Scientist: The target is the flagellar brake protein YcgR from Thauera aminoaromatica: MAELSTPSPASPAPLDGGRGDELEKFTLRGARQILQLLQDLITHRGLITAHTGGGHSFMTAVLKVDEERGRVVLDPSPDPQANRRALAAPRLTCVTQLDGIRIQFPLVGLGEGQDKGRPALFAPLPAEMLRLQRREFYRLQVPLAHELSCLLKAEDLARKPVEVSARVIDIGAGGVAVVVPTGAAEFVIGGTLPACRLALPDGEPIELDLEVRNLNRQTQRNGTEQLRVGLRFAALPRAADTRIQRYIFKTERALNAKARGGL
The starting nanobody is: DVQLVESGGGLVQAGGSLRLSCAASGFTFSSYAMYWGRQAPGKGREWVSSITSRGRSTTYASSVKGRFTISRDNAKNTLYLQMNNLKPEDTALYYCARDWPSFDAYIANYMQHWGQGTQVTVSS

Computed backbone of the complex, before any changes:
Amino acid sequence: MAELSTPSPASPAPLDGGRGDELEKFTLRGARQILQLLQDLITHRGLITAHTGGGHSFMTAVLKVDEERGRVVLDPSPDPQANRRALAAPRLTCVTQLDGIRIQFPLVGLGEGQDKGRPALFAPLPAEMLRLQRREFYRLQVPLAHELSCLLKAEDLARKPVEVSARVIDIGAGGVAVVVPTGAAEFVIGGTLPACRLALPDGEPIELDLEVRNLNRQTQRNGTEQLRVGLRFAALPRAADTRIQRYIFKTERALNAKARGGL
Amino acid sequence: DVQLVESGGGLVQAGGSLRLSCAASGFTFSSYAMYWGRQAPGKGREWVSSITSRGRSTTYASSVKGRFTISRDNAKNTLYLQMNNLKPEDTALYYCARDWPSFDAYIANYMQHWGQGTQVTVSS
Repeated sequence: MAELSTPSPASPAPLDGGRGDELEKFTLRGARQILQLLQDLITHRGLITAHTGGGHSFMTAVLKVDEERGRVVLDPSPDPQANRRALAAPRLTCVTQLDGIRIQFPLVGLGEGQDKGRPALFAPLPAEMLRLQRREFYRLQVPLAHELSCLLKAEDLARKPVEVSARVIDIGAGGVAVVVPTGAAEFVIGGTLPACRLALPDGEPIELDLEVRNLNRQTQRNGTEQLRVGLRFAALPRAADTRIQRYIFKTERALNAKARGGL
Repeated sequence: DVQLVESGGGLVQAGGSLRLSCAASGFTFSSYAMYWGRQAPGKGREWVSSITSRGRSTTYASSVKGRFTISRDNAKNTLYLQMNNLKPEDTALYYCARDWPSFDAYIANYMQHWGQGTQVTVSS
């Protein structure tokens, strides 16, 4: 495990709530396996959340792998501050999903330069990558057209109750991730939001209690910043769980049919 | 420069109480949510408690709820943790932090602004 004020790079730290040894079986350390997985991310044009520390991240992608020089090439942010944070960070923690499987890897030694005359970020290949094929890590990426939302019952900075309508960006068996308008409310890790309302397409909104598990100021591909909030379902009623599972299943089927049909 | 300095730790018998303090400088304290964490020997960092920037909302790990109380005095730039009914399993290095971005240790292990800690040892 990392020492104390600055985390160590590149080791397969246990995830909170995991059963320790299980993460090791998902860890790729072979050079060929790592290269192939990075190539798969390039082929599928996977968007990557790169965490720079201090509650900041930015969206990026792997543009290429330079095997001869042993490095990966990342797309820089259009926001110069996001790039400066990335270059100053001792490491980036990269998180993405490929075919419903959560992928995580550290990058250390990030530098800037040019790739075919365009600005780019470079780092040595990671020494390891996590390929977490477990159902508790699965998150359906919500299609934008569905306009899924969650009404959060929170407090503003002046202690007044506020209702915040937040767009749901992903959903899984254990929770949702949402984006929150700037300045609407204050959130803290471990905070609870009682009686929120999740709006699914097929009926009345679900009333549920949520717990804040992740907070991240994320710079989008267009350079704008949003607050991304990871929320766990607390004590989910069986009927609500059934509706959520049905939404996920139906949406997965629809997305898979599009991919197979090529229409 | 952000500095966070903890104090108030010590040796105490089970069932006893301690009050920890965290003196903050180098930033606008009243603008940030604050956190207490702890690290027992041979274990990872554990989230203990959170408090909003104005002090109006607090939350606690289940292992300490009902026994610990987080508070802050924004006029004095000081964060507190009142610990009552202490148990041997509360033995740890306690530290305050300005950031706690995630419960996922793999993502959260780069925390930039946290103190050096104060030792709490609870004897049987």
Where does it sit?

Colleague: Numbering each chain sequentially, its CDR2 lies against target E186 to G191, while CDR3 reaches target H51 to G54, R102, Q104 and R213 to L215. All structures and binding effects here are computed, not measured. Each round is compared with the template, the best design so far.

Scientist: Would D99->E/N109->E disrupt binding?

Colleague: No, predicted binding improves, and this becomes the template. In CDR3, the longer E99 still rests on target G54, while position 109 goes from grazing target R91 to having no steady partner. The pose shifts, and these contacts don't explain the gain.

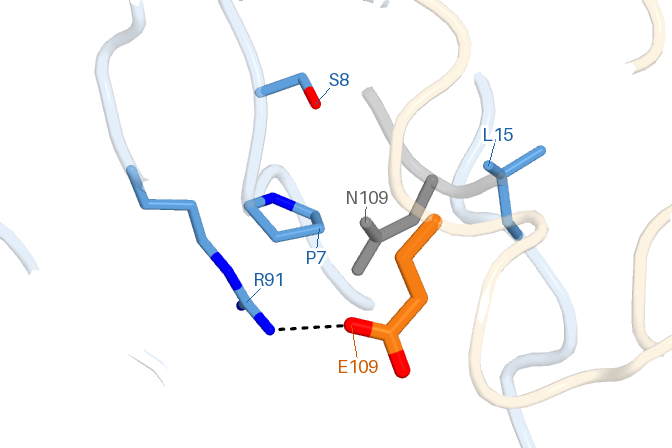
N109->E near target P7, S8, L15 and R91, with the old side chain gray, the new orange and target residues blue. Throughout, dashed lines are the polar contacts of just the one model drawn; the text follows the consensus of the predictions, so the two can differ.

Scientist: What is the expected effect of T59->H/Y110->T?

Colleague: Essentially none, so the template stays. In CDR2, H59 preserves threonine's hydrogen bond to the target G190 backbone. In CDR3, T110 trades packing on target G53 for target H51 and adds a backbone bond to target G55. Losses elsewhere may offset that.

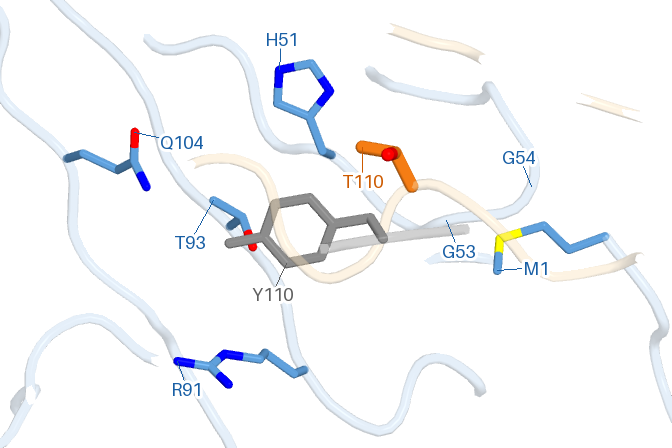
Y110->T with target H51, G53 and G54.

Scientist: Does T59->S/A108->L make a better binder?

Colleague: No, it's predicted to be no different, and isn't kept. Serine's hydroxyl bonds to the target backbone at I189 instead of G190. In CDR3, A108 only brushes target D16, whereas leucine lies against target L15 and R91, without evident net benefit.

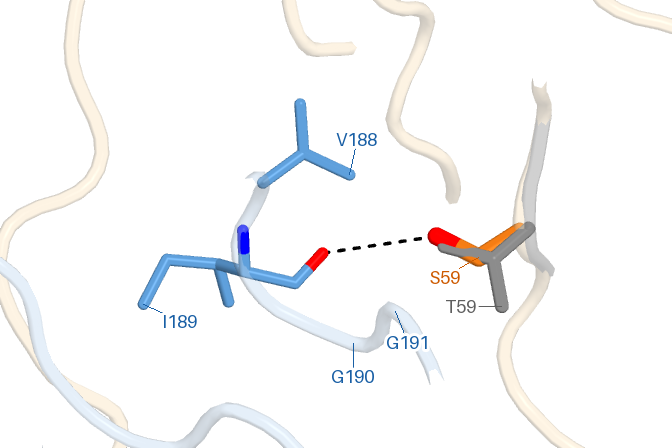
T59->S beside target V188 to G191.

Scientist: Is A108->F a gain, a loss or neutral?

Colleague: Neutral in the prediction, so alanine stays. The ring reaches target D16, L23 and L130, but the binder shifts and T59 loses its bond to target G190, perhaps cancelling the added packing.

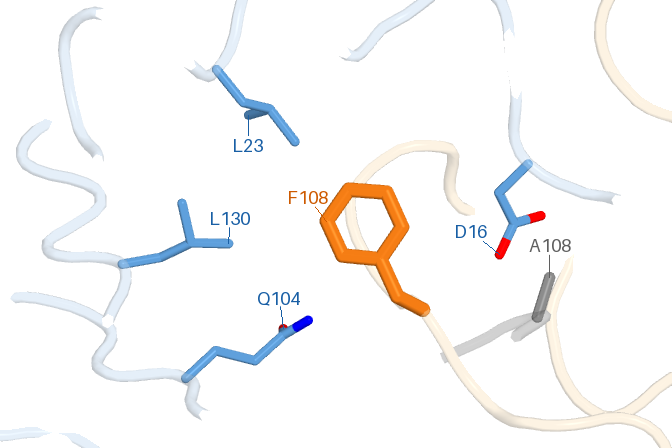
A108->F near target D16, L23 and L130, with the old binder overlaid on the new pose.

Scientist: Would P101->A disrupt binding?

Colleague: Yes, severely, by prediction. P101 makes a backbone hydrogen bond with target L215, and the alanine variant can't be placed reliably. Proline's rigid ring may hold CDR3 in shape.

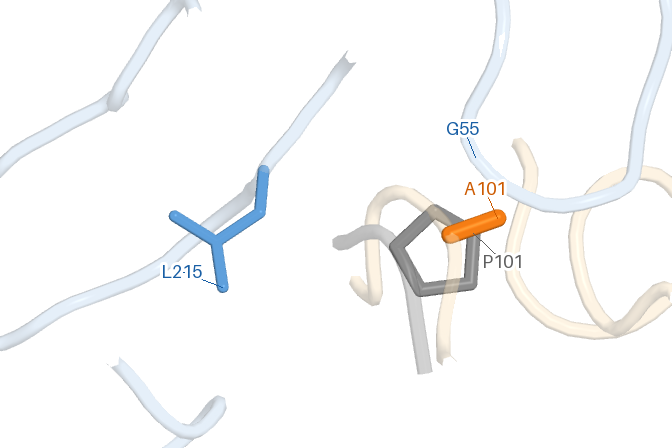
P101->A with target G55 and L215.

Scientist: What should we expect from R54->S/T59->A?

Colleague: Slightly better predicted binding, and both carry forward. In CDR2, R54 bonds to the target L157 backbone, whereas serine rests against target R159. A59 gives up a hydrogen bond but still touches target G190, and binder R56 gains a salt bridge to target E155. Less positive charge near target R159 may help, though neither mutation is isolated.

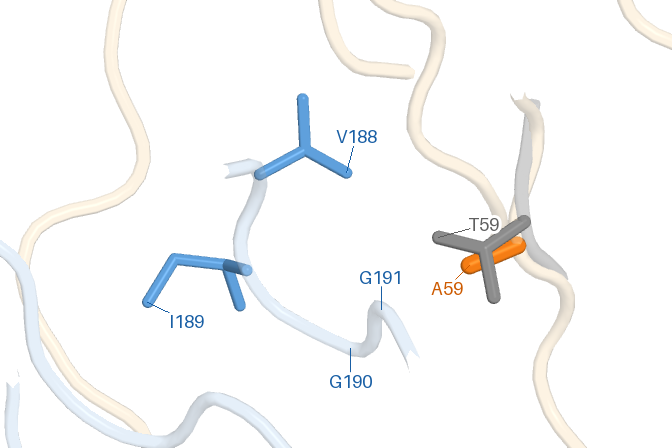
T59->A beside target V188 to G191.

Scientist: Does S50->G/E99->H improve the binder?

Colleague: No, it's predicted to be far worse. In the template, CDR2's S50 touches target V188 and bonds to the target I189 backbone, while E99 meets target G54. The variant has no trustworthy pose, so its contacts can't assign the blame.

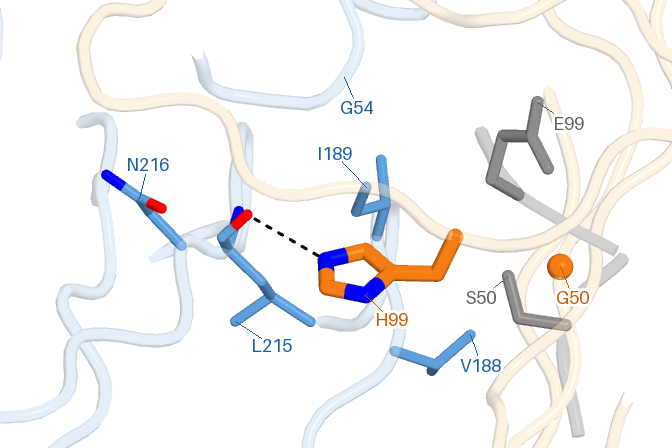
S50->G/E99->H with target G54, V188 and I189.

Scientist: Label T52->R as gain, loss or neutral.

Colleague: A predicted loss. T52 in CDR2 fits against target E186 and V188. Arginine keeps both and adds a salt bridge to target E155, but the pose shifts and CDR3 loses contacts with target H51 and L132. Its bulk may unsettle the wider interface.

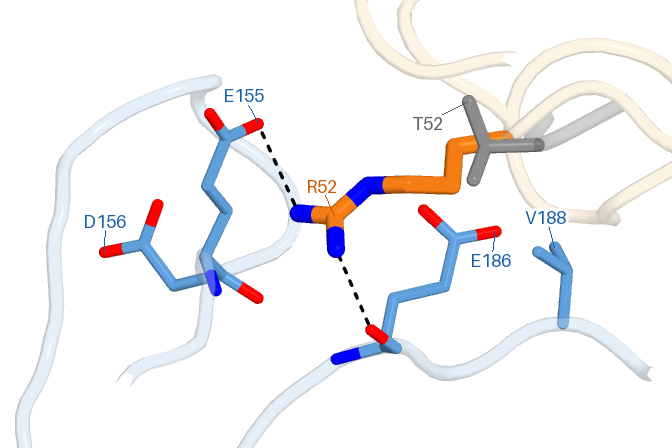
T52->R among target E155, E186 and V188.

Scientist: Would D104->V/A108->Q disrupt binding?

Colleague: Yes, modelled binding falls sharply. In CDR3, valine touches target H51 but can't replace aspartate's salt bridge to target R102. Position 108 moves from target G17 and T93 to target A13, P14 and R91. Either the lost charge or the added bulk could be responsible.

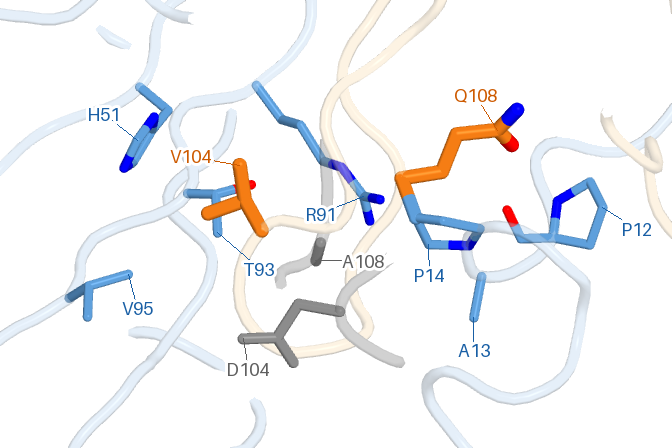
D104->V/A108->Q with target A13, P14, H51, R91 and T93.

Scientist: What is the expected effect of S50->G/R56->G?

Colleague: It's expected to enhance binding, and becomes the template. Both CDR2 side chains disappear, along with S50's bond to target I189 and R56's salt bridge to target E155. The glycines make little contact, but binder Y35 now bonds to the target I189 backbone, and binder T52 to target E186. Extra room or flexibility may let the loop settle. Since S50->G is tolerated here, E99->H looks the likelier cause of the earlier loss.

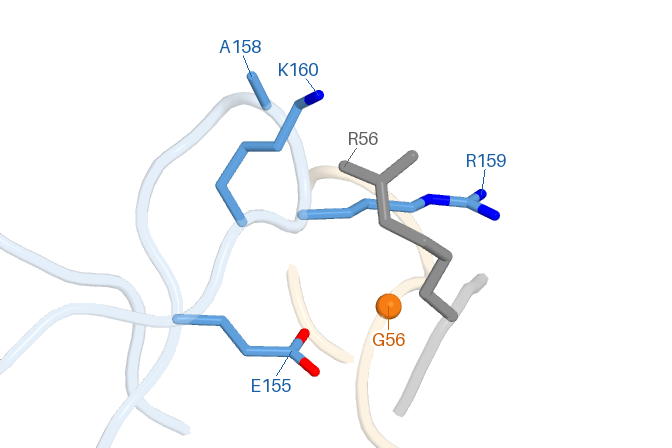
R56->G near target E155, A158, R159 and K160.

Scientist: Does F103->E/D104->T make a better binder?

Colleague: No, a far worse one, as modelled. In CDR3, F103 lies against target I189, G190 and R213, and this template's D104 pairs with that same arginine. Glutamate instead pairs with target R228, and threonine bonds to target D16, R102 and Q104. These polar contacts apparently can't replace the aromatic packing and original salt bridge.

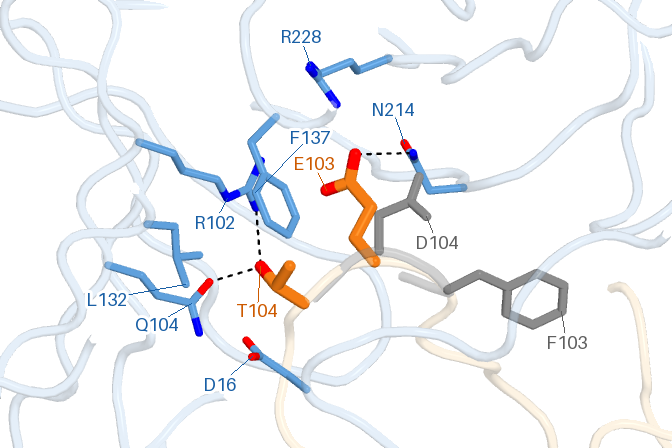
F103->E/D104->T with target D16, R102, Q104, N214 and R228.

Scientist: Is S53->Y/A108->Y a gain, a loss or neutral?

Colleague: A large predicted loss, with no dependable pose. CDR2's S53 bonds to target E186, and A108's backbone to target R91 and T93. Two large rings may crowd these spots, although phenylalanine is tolerated at 108 on an earlier template.

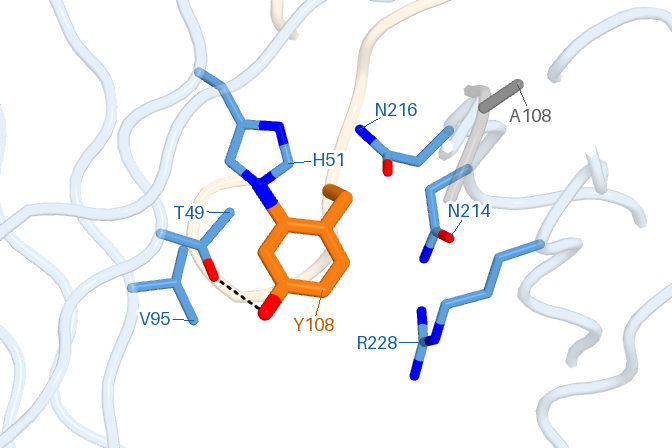
A108->Y near target T49, H51 and V95, with the old binder overlaid on the new pose.

Scientist: Would A59->H disrupt binding?

Colleague: Yes, predicted binding drops steeply. Alanine sits against target G190, while the histidine variant's placement is uncertain. The earlier T59->H/Y110->T is neutral, so the fit probably depends on context, and the altered CDR2 may leave less room.

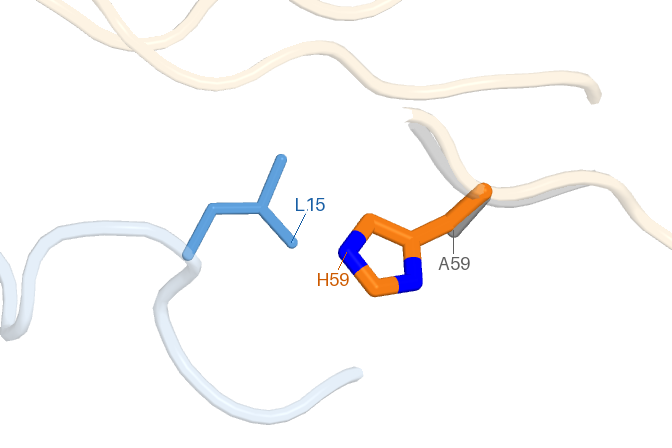
A59->H with target L15, the old binder overlaid on the new pose.

Scientist: What should we expect from E99->S?

Colleague: Much weaker predicted binding. E99 touches target G54 and bonds to its backbone. Serine may be too short to reach, but no reliable pose is available to confirm that.

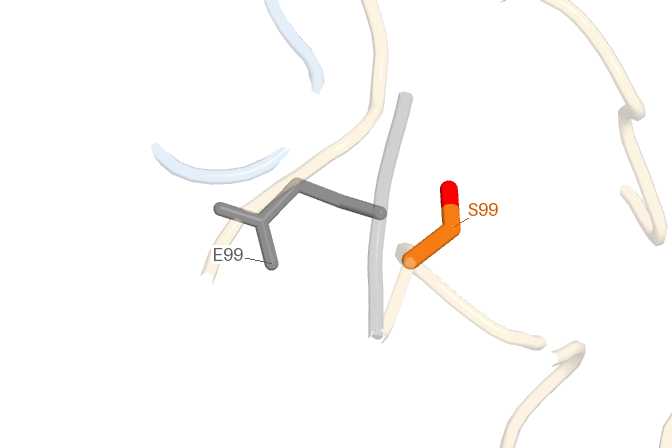
E99->S, with the old binder overlaid on the new pose and no target residue close enough to draw.

Scientist: Which design ranks highest overall?

Colleague: The one carrying S50->G/R54->S/R56->G/T59->A/D99->E/N109->E, predicted to bind far better than the start, with a confidently modelled interface: DVQLVESGGGLVQAGGSLRLSCAASGFTFSSYAMYWGRQAPGKGREWVSGITSSGGSTAYASSVKGRFTISRDNAKNTLYLQMNNLKPEDTALYYCAREWPSFDAYIAEYMQHWGQGTQVTVSS

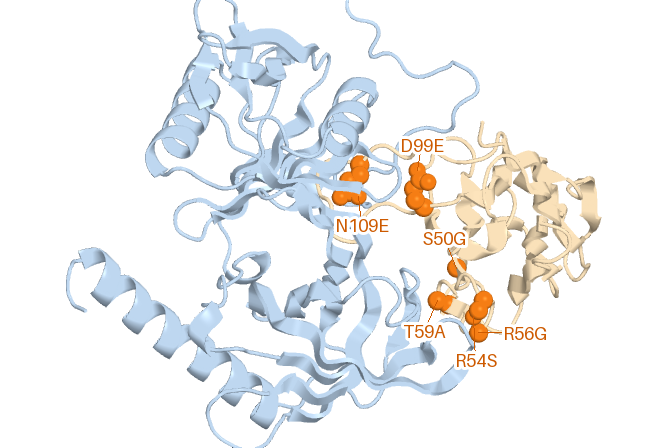
The final complex, with the target pale blue, the binder pale orange and side chains that differ from the start as orange spheres.

Scientist: What does this target want from a binder?

Colleague: The predictions favor aromatic Y35, W47 and F103 around target V188 to G190, and small polar T52, S53 and S54 bonding to target E186. They favor glycines at binder 50 and 56 together, with alanine at 59 in that setting. In CDR3, they favor glutamate at 99, proline at 101 and an acidic 104 near a target arginine, while Y106 and I107 supply bulky packing around target Q104.

They argue against arginine at binder 52, histidine at 59 alongside the trimmed CDR2, paired tyrosines at 53 and 108, and the polar replacement of F103 and D104 together. Enlarging binder 108 brings no predicted benefit, so added contacts should be judged by what happens to the rest of the interface.